The starting design is a 78-residue minibinder that sits against a bacterial STAS/SEC14 domain-containing protein, holding on with a helix and a short strand.

Target sequence: MIVIEEQNDLLKATVYAELSLADFREFETAAQHELRQAPKIKLLLDLTKMSGYTVDVAWEDIRFTRAHAHDFRRIAVVTGSLWVTWLGWLPSAFTDAEIKHFEDVAAAGAWLQGG

Starting design: LEALLKYALVLMYDELRRRRERGEGGEELEEALEEIGRIRFNPVPSDEEYYERAYRRYERRMERLFGRRLNFFFLLLQ

Predicted complex (target, then binder):
Amino acid sequence: MIVIEEQNDLLKATVYAELSLADFREFETAAQHELRQAPKIKLLLDLTKMSGYTVDVAWEDIRFTRAHAHDFRRIAVVTGSLWVTWLGWLPSAFTDAEIKHFEDVAAAGAWLQGG
Amino acid sequence: LEALLKYALVLMYDELRRRRERGEGGEELEEALEEIGRIRFNPVPSDEEYYERAYRRYERRMERLFGRRLNFFFLLLQ
């Protein structure tokens, strides 16, 4: 399950339990909506409650990230586990965005505002 | 090694989708798409042996469907 909040040029996504392909497509739709209003956007991903995802989601994530390689300015990933950062959401190999990892949502929010 | 095995599974999924788009579909291809697509990438514990077994299982299935020319793991190592 995914909860999405849009604030100007900031998109906040919070994942609960498994990230489904339908959840990822909701994220895609929200990101595309924000991009119609700004050429580059900021992303806060709260993955602290995510339990995992499947190969089909990983495939879609890579395809989406490559299609939007220049569309993200900063991506803050909030997780208690570094495993998500390697082959996780919006892989750094396919985007020029500045990506930083946090264990605390407040710290992530502050960093995104500073840029 | 685990990271490379995970990416290899994604590349197998990608190849199956490309084959379906070219009209090379069939019941066996659709079954492989569903099975590989639902393999779960869990955060903890690390499970390299699980992903190695999955890679070998589906590498053999891909070879049966499309021949021996598809070697996704060695492409990643080069």

All structures here, like every gain, loss or neutral result, are computed estimates rather than measurements.

On the binder's first helix, Val10, Tyr13, Asp14 and Arg17 gather around target Trp59. Binder Gly37, Ile39 and Phe41 form backbone hydrogen bonds along the target's Tyr53 to Asp56 stretch, and binder Pro43 follows in a loop. Each step makes several replacements in the incumbent, the best design so far. Replaced residues always belong to the binder.

Step 1 is Ala3→Phe/Tyr13→Phe/Asp14→Ile. Ala3 touches target Trp86, Tyr13 lies against target Val55, Asp56 and Trp59, and Asp14 hydrogen-bonds to that same Trp59. The variant ranks far worse, with no reliable placement on the target. Losing two polar groups near Trp59 may contribute.

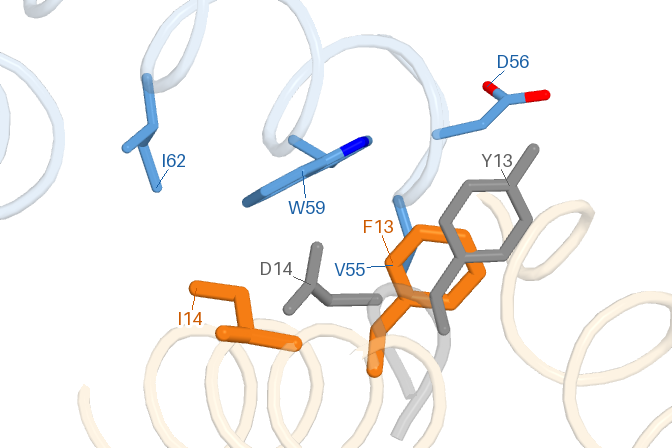
Tyr13→Phe/Asp14→Ile near target Val55, Asp56 and Trp59, with old side chains gray, new ones orange and target residues blue. Dashes in these pictures mark polar contacts in a single prediction; only those that persist from model to model count as bonds in the text.

Step 2 tries Tyr13→Trp/Asp14→Glu/Asn42→Gln/Val44→Ile, altering the same pair beside target Trp59 and two residues that graze target Trp83. Predicted affinity decreases sharply. No dependable complex emerges, perhaps because an indole is too bulky at position 13.

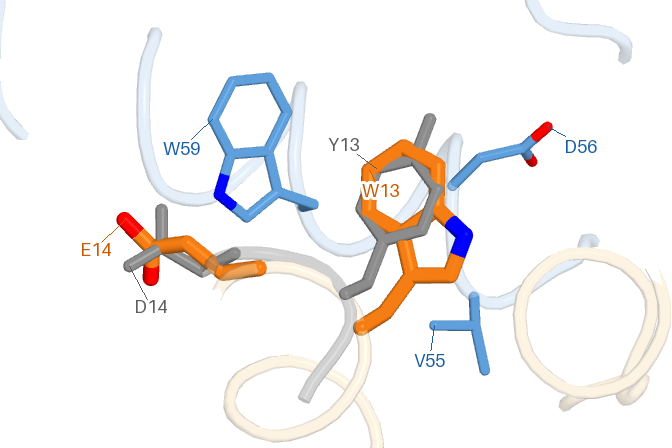
Tyr13→Trp/Asp14→Glu beside target Val55, Asp56 and Trp59.

Step 3 brings Leu9→Phe/Asp14→Glu/Pro43→Val. Leu9 brushes target Val55, Asp14 bonds to target Trp59, and Pro43 rests on target Ser51 and Trp83. The set is predicted to be neutral. Phe9 settles against Val55, while Val43, with the backbone NH that proline lacks, bonds to Ser51. Glu14 loses the Trp59 hydrogen bond, which may offset these gains.

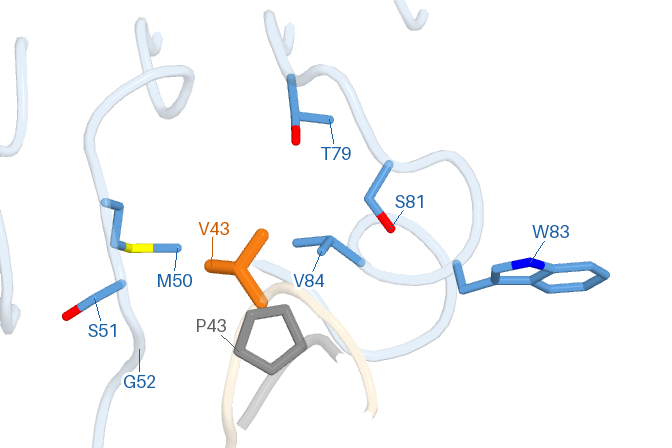
Pro43→Val among target Met50, Ser51 and Val84.

Step 4 is Lys6→Phe/Tyr7→Arg/Val10→Leu/Arg38→Gln. Lys6 has no steady partner, while the others touch target Ile62, Trp59 and, faintly, Thr54, respectively. It ranks worse. Phe6 reaches target Tyr53, Val55, Ala58 and Trp86, but binder Phe41 loses Val55 and Ala58, suggesting that the two rings compete for one surface.

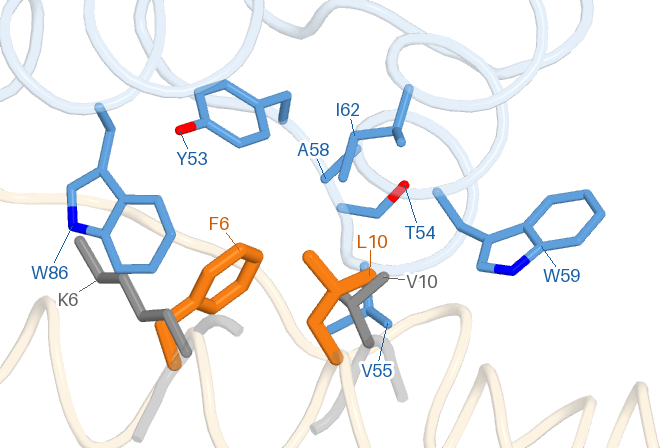
Val10→Leu/Lys6→Phe with target Tyr53, Val55, Ala58 and Trp59.

Step 5 combines Ile36→Val/Pro43→Thr/Val44→Lys/Leu77→Met. Of these, only Pro43, on target Ser51 and Trp83, makes substantial contact. Predicted affinity is about unchanged, and the start remains the incumbent. Thr43 hydrogen-bonds to target Met50, Ser51 and Ser81 and touches target Val84. The contacts do not explain why this brings no gain.

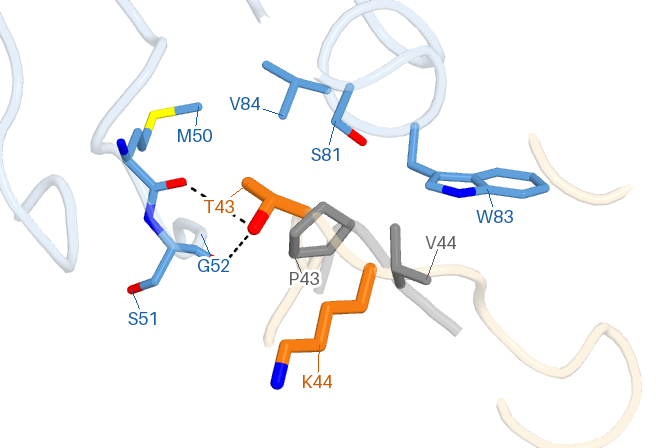
Pro43→Thr/Val44→Lys near target Met50, Ser51, Ser81 and Trp83.

Step 6 makes Ile36→Met/Ile39→Tyr/Phe41→Leu/Asn42→His. Ile39 and Phe41 pair with the backbone of target Val55 and Tyr53, while the other two are peripheral. The replacements are predicted to be tolerated, without benefit. Both backbone bonds survive and Leu41 still covers Tyr53 and Val55, which probably preserves the fit.

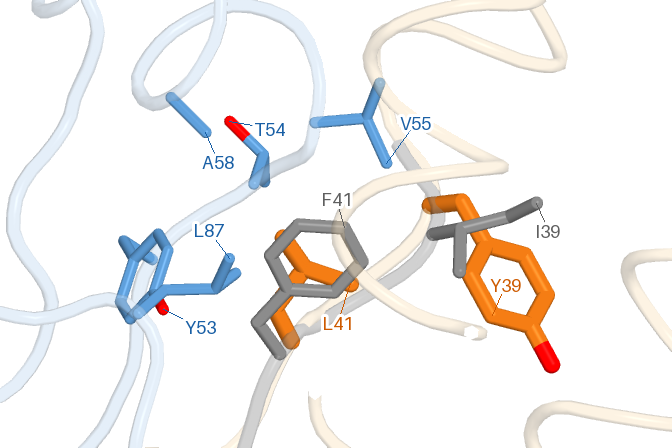
Phe41→Leu/Ile39→Tyr along target Tyr53, Thr54 and Val55.

Step 7 is Ala3→Arg/Tyr7→Arg/Arg40→Trp. Ala3 and Tyr7 meet target Trp86 and Ile62, and Arg40 skims the target's strand and Glu18. The combination is predicted to be severely damaging, leaving the binder's position uncertain. Either new charges facing nonpolar surface or a large ring on the strand could be responsible.

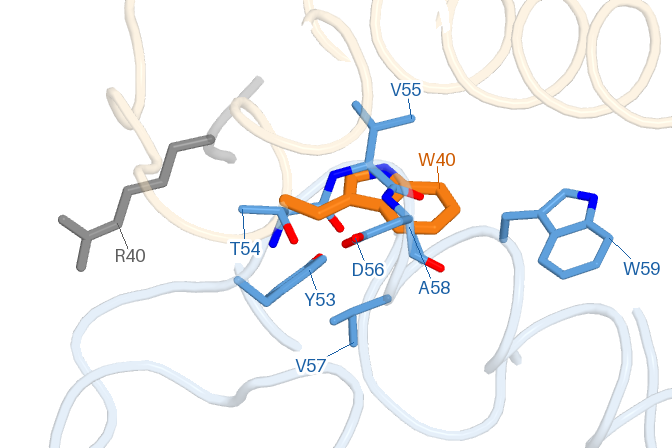
Arg40→Trp, overlaid on the earlier pose, by target Tyr53, Thr54 and Val55.

Step 8 tries Lys6→Arg/Tyr7→Arg/Pro43→Thr/Arg68→Glu. Tyr7 touches target Ile62 and Pro43 target Ser51 and Trp83, while Lys6 and Arg68 lack steady partners. The variant ranks better and becomes the incumbent, carrying all four replacements forward.

Arg6 now lies against target Trp83 and Leu87, and binder Glu2, Ala3 and Pro45 also close around Trp83. Thr43 repeats its hydrogen bonds from step 5. Arg7 and Glu68 make no lasting contact, and binder Phe41 gives up target Ala58. Arginine's flat guanidinium suits an aromatic neighbor, so enclosing Trp83 while fastening the loop is a plausible explanation, though no single replacement can take the credit.

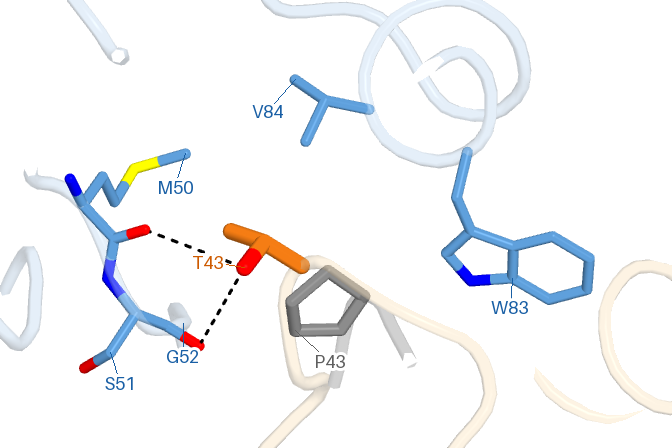
Pro43→Thr with target Met50, Ser51, Trp83 and Val84.

Step 9 introduces Leu9→Val/Tyr13→Glu/Phe41→Val. All three border target Val55, with Tyr13 also on target Asp56 and Trp59, and Phe41 on target Tyr53. Predicted affinity decreases steeply, and no clear binding mode remains. Smaller side chains may uncover Val55, and Glu13 could repel Asp56.

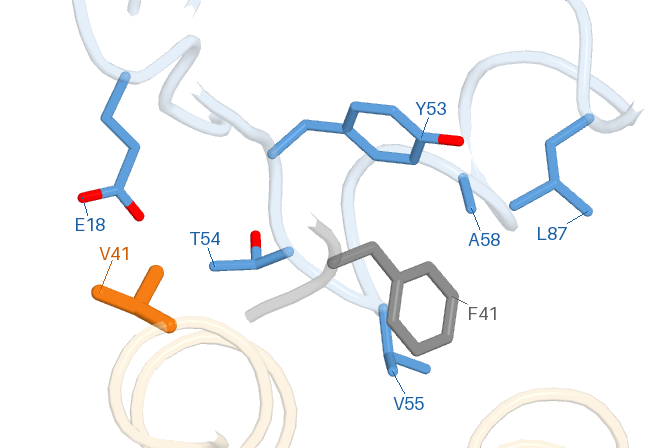
Phe41→Val, overlaid on the earlier pose, near target Tyr53 and Val55.

Step 10 is Leu9→Ile/Val10→Ala/Ile36→Thr/Phe41→His. Leu9 and Ile36 graze target Val55, Val10 meets target Trp59, and Phe41 covers target Tyr53 and Val55. This ranks far worse and cannot be placed reliably. Smaller or more polar residues probably make a poor cover for this hydrophobic patch.

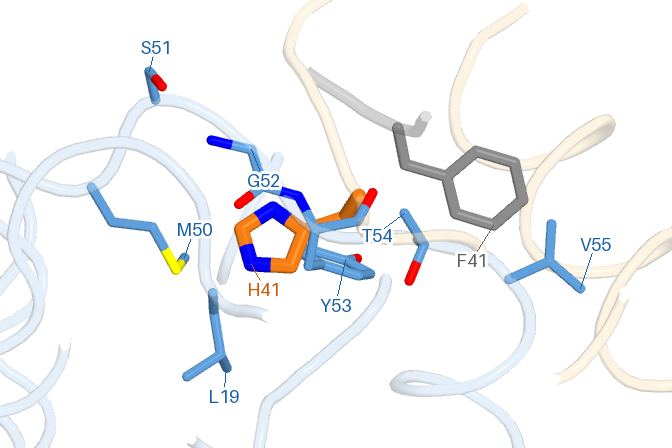
Phe41→His, overlaid on the earlier pose, beside target Tyr53, Thr54 and Val55.

Step 11 applies Arg38→Phe/Ile39→Leu/Phe41→Trp. Arg38 brushes target Thr54, and the other two pair with target Val55 and Tyr53. The set is predicted to be strongly deleterious, with no trustworthy structure to inspect. Since leucine is tolerated at 41, tryptophan may simply be too large there.

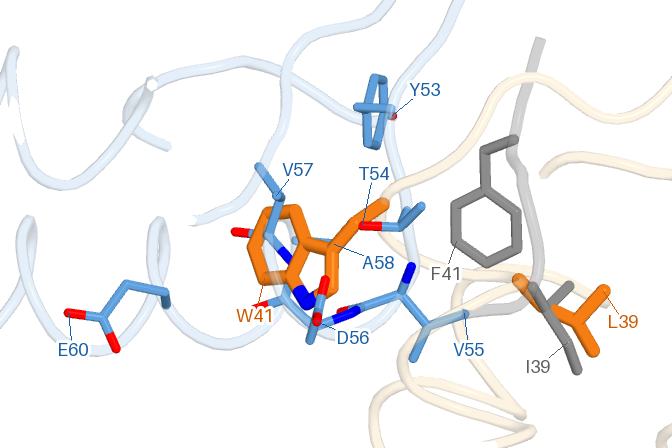
Phe41→Trp/Ile39→Leu, overlaid on the earlier pose, with target Tyr53, Val55 and Ala58.

Step 12 makes Gly26→Ser/Asn42→Ala/Glu59→Gln. Asn42 lightly touches target Ser51, Gly52 and Trp83, while Gly26, in a loop, and Glu59, in the third helix, have no steady target contact. The trio is predicted to be beneficial, and all three pass into the new incumbent. Ala42 still only grazes Ser51 and Gly52, and binder Arg40 loses a hydrogen bond to Ser51, so the contacts leave this gain unexplained.

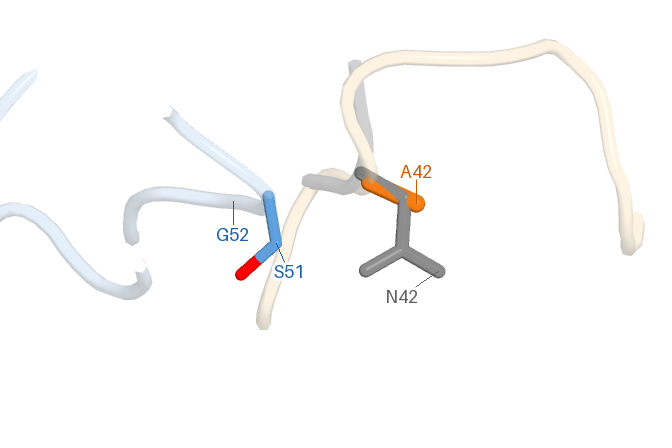
Asn42→Ala next to target Ser51 and Gly52.

Step 13 is Arg7→Lys/Gly37→Ala/Ile39→Val/Arg40→Phe. Arg7 skims target Trp86, Gly37 and Ile39 bond to the target backbone around Val55, and Arg40 forms a salt bridge with target Glu18 in this incumbent. Predicted affinity decreases greatly, and the complex is unresolved. Phenylalanine cannot keep the salt bridge, and a methyl at 37 may disturb the backbone pairing.

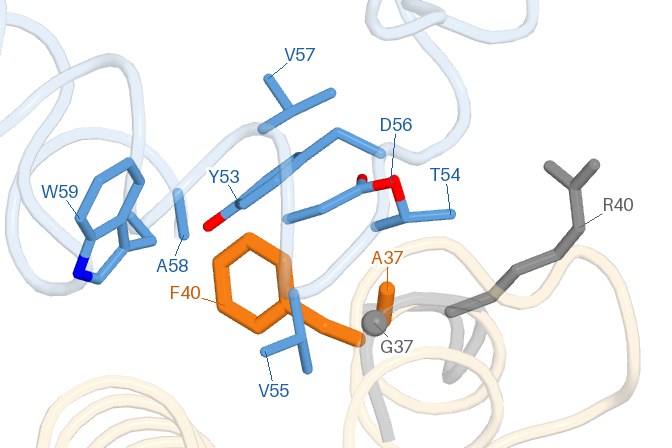
Arg40→Phe/Gly37→Ala, overlaid on the earlier pose, along target Tyr53 to Asp56.

Step 14 tries Ala3→Leu/Arg6→Leu/Val10→Tyr/Arg40→Asn. Ala3 and Arg6 flank target Trp83, Val10 touches target Trp59, and Arg40 pairs with target Glu18. The variant ranks far worse, without a credible docked arrangement. Crowding at the tryptophans and loss of the charge pair are both possible causes.

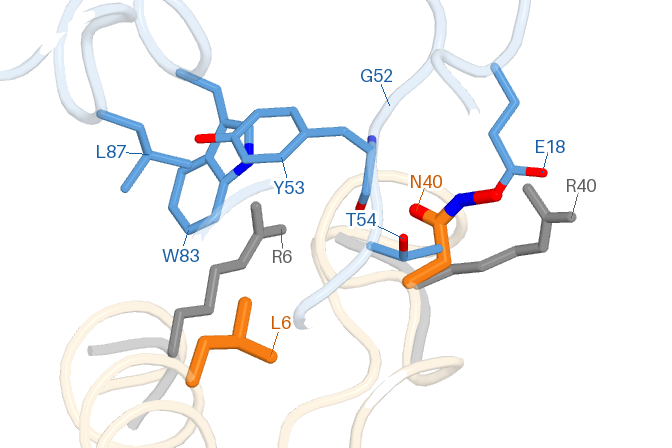
Arg40→Asn/Arg6→Leu with target Glu18, Trp83 and Leu87.

Step 15 brings Arg6→Lys/Gly37→Ser/Thr43→Pro. Arg6 rests on target Trp83 and Leu87, Gly37 bonds to target Val55 and Asp56, and Thr43 to target Met50, Ser51 and Ser81. The result is predicted to be deleterious. Lys6 finds no steady partner, Ser37 loses the Val55 bond, and Pro43 merely touches Ser51. Any of these losses could account for the decline.

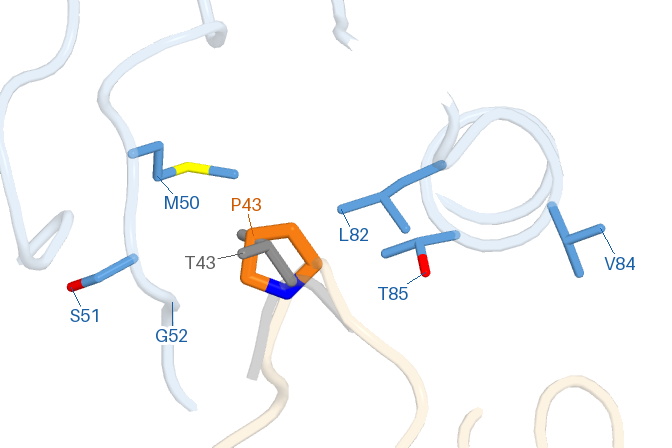
Thr43→Pro near target Met50, Ser51 and Val84.

Step 16 is Glu2→Ala/Arg7→Tyr/Asp14→Glu. Glu2 lies on target Trp83, Arg7 grazes target Trp86, and Asp14 bonds to target Trp59. Predicted affinity decreases. Tyr7 regains target Ile62, but Ala2 falls short of Trp83 and Glu14 again loses the hydrogen bond, losses that seem to outweigh the recovered contact.

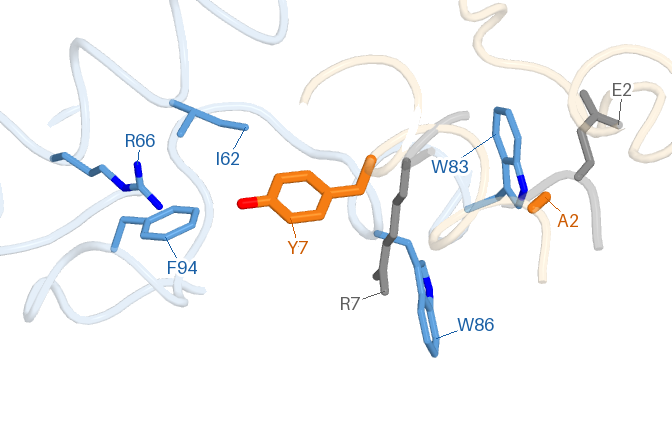
Arg7→Tyr/Glu2→Ala with target Ile62, Trp83 and Trp86.

Step 17 combines Tyr13→Phe/Arg38→Phe/Thr43→Glu. Tyr13 contacts target Val55, Asp56 and Trp59, Arg38 brushes target Thr54, and Thr43 bonds to the backbone of target Met50 and Ser51. This is predicted to be highly damaging, and no firm placement results. Glutamate may fit poorly where threonine's short hydroxyl side chain sits, though both other replacements also appear in earlier steep declines.

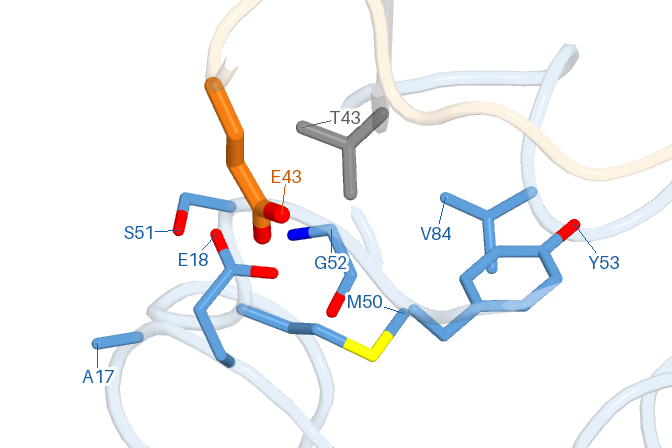
Thr43→Glu, overlaid on the earlier pose, by target Met50, Ser51 and Val84.

Step 18 makes Glu2→Gln/Arg6→Lys/Val10→Leu/Ala42→Val. Glu2 and Arg6 touch target Trp83, Val10 meets target Trp59, and Ala42 skims target Ser51 and Gly52. It ranks worse. Leu10 adds target Ala58 and Ile62, but Gln2 and Lys6 both let go of Trp83, again suggesting that covering this ring matters.

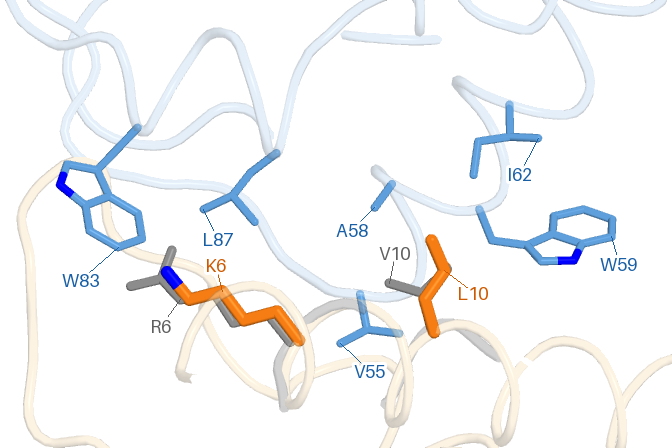
Val10→Leu/Arg6→Lys with target Ala58, Trp59, Ile62 and Trp83.

Step 19 is Glu2→Lys/Arg38→Ala/Arg40→Phe/Ala42→Phe. Glu2 contacts target Trp83, Arg40 pairs with target Glu18, and the other two lightly touch the target's strand. Predicted affinity decreases sharply, with no convincing complex. Removing the salt bridge may contribute, as may crowding the binder's strand with rings.

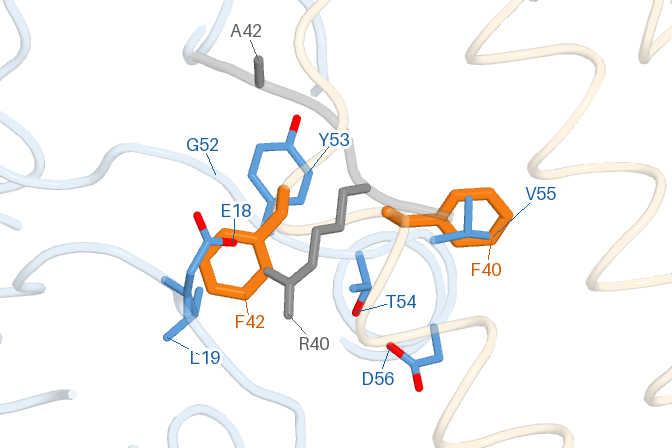
Arg40→Phe/Ala42→Phe, overlaid on the earlier pose, near target Glu18, Gly52 and Thr54.

The best design is the incumbent from step 12, which ranks far better than the start. It carries Lys6→Arg/Tyr7→Arg/Gly26→Ser/Asn42→Ala/Pro43→Thr/Glu59→Gln/Arg68→Glu.

Final design: LEALLRRALVLMYDELRRRRERGEGSEELEEALEEIGRIRFATVPSDEEYYERAYRRYQRRMERLFGERLNFFFLLLQ

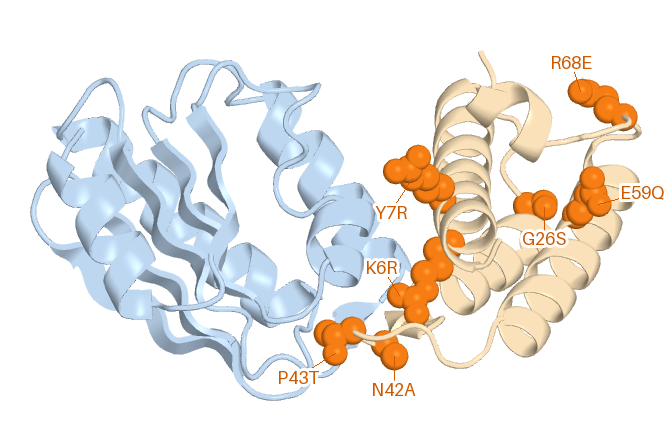
The final complex, with the target pale blue, the binder pale orange and side chains that differ from the start as orange spheres.

Because replacements always come in groups, the preferences at single positions are inferences. The predictions favor a binder that pairs with the target backbone from Tyr53 to Asp56, using glycine at 37, the backbone of 39, and phenylalanine or leucine at 41. Alongside, they favor arginine at 40 for target Glu18, a small residue at 42, and threonine at 43 to hydrogen-bond with target Met50 and Ser51.

On the first helix, they favor covering two target tryptophans: Trp59 with binder Val10, Tyr13, Asp14 and Arg17, and Trp83 with binder Glu2, Ala3 and Arg6, helped by Pro45 from the loop. They argue against lysine or phenylalanine at 6, against valine, histidine or tryptophan at 41, and against replacing binder Tyr13 or Arg40, since every variant that alters either one ranks far worse.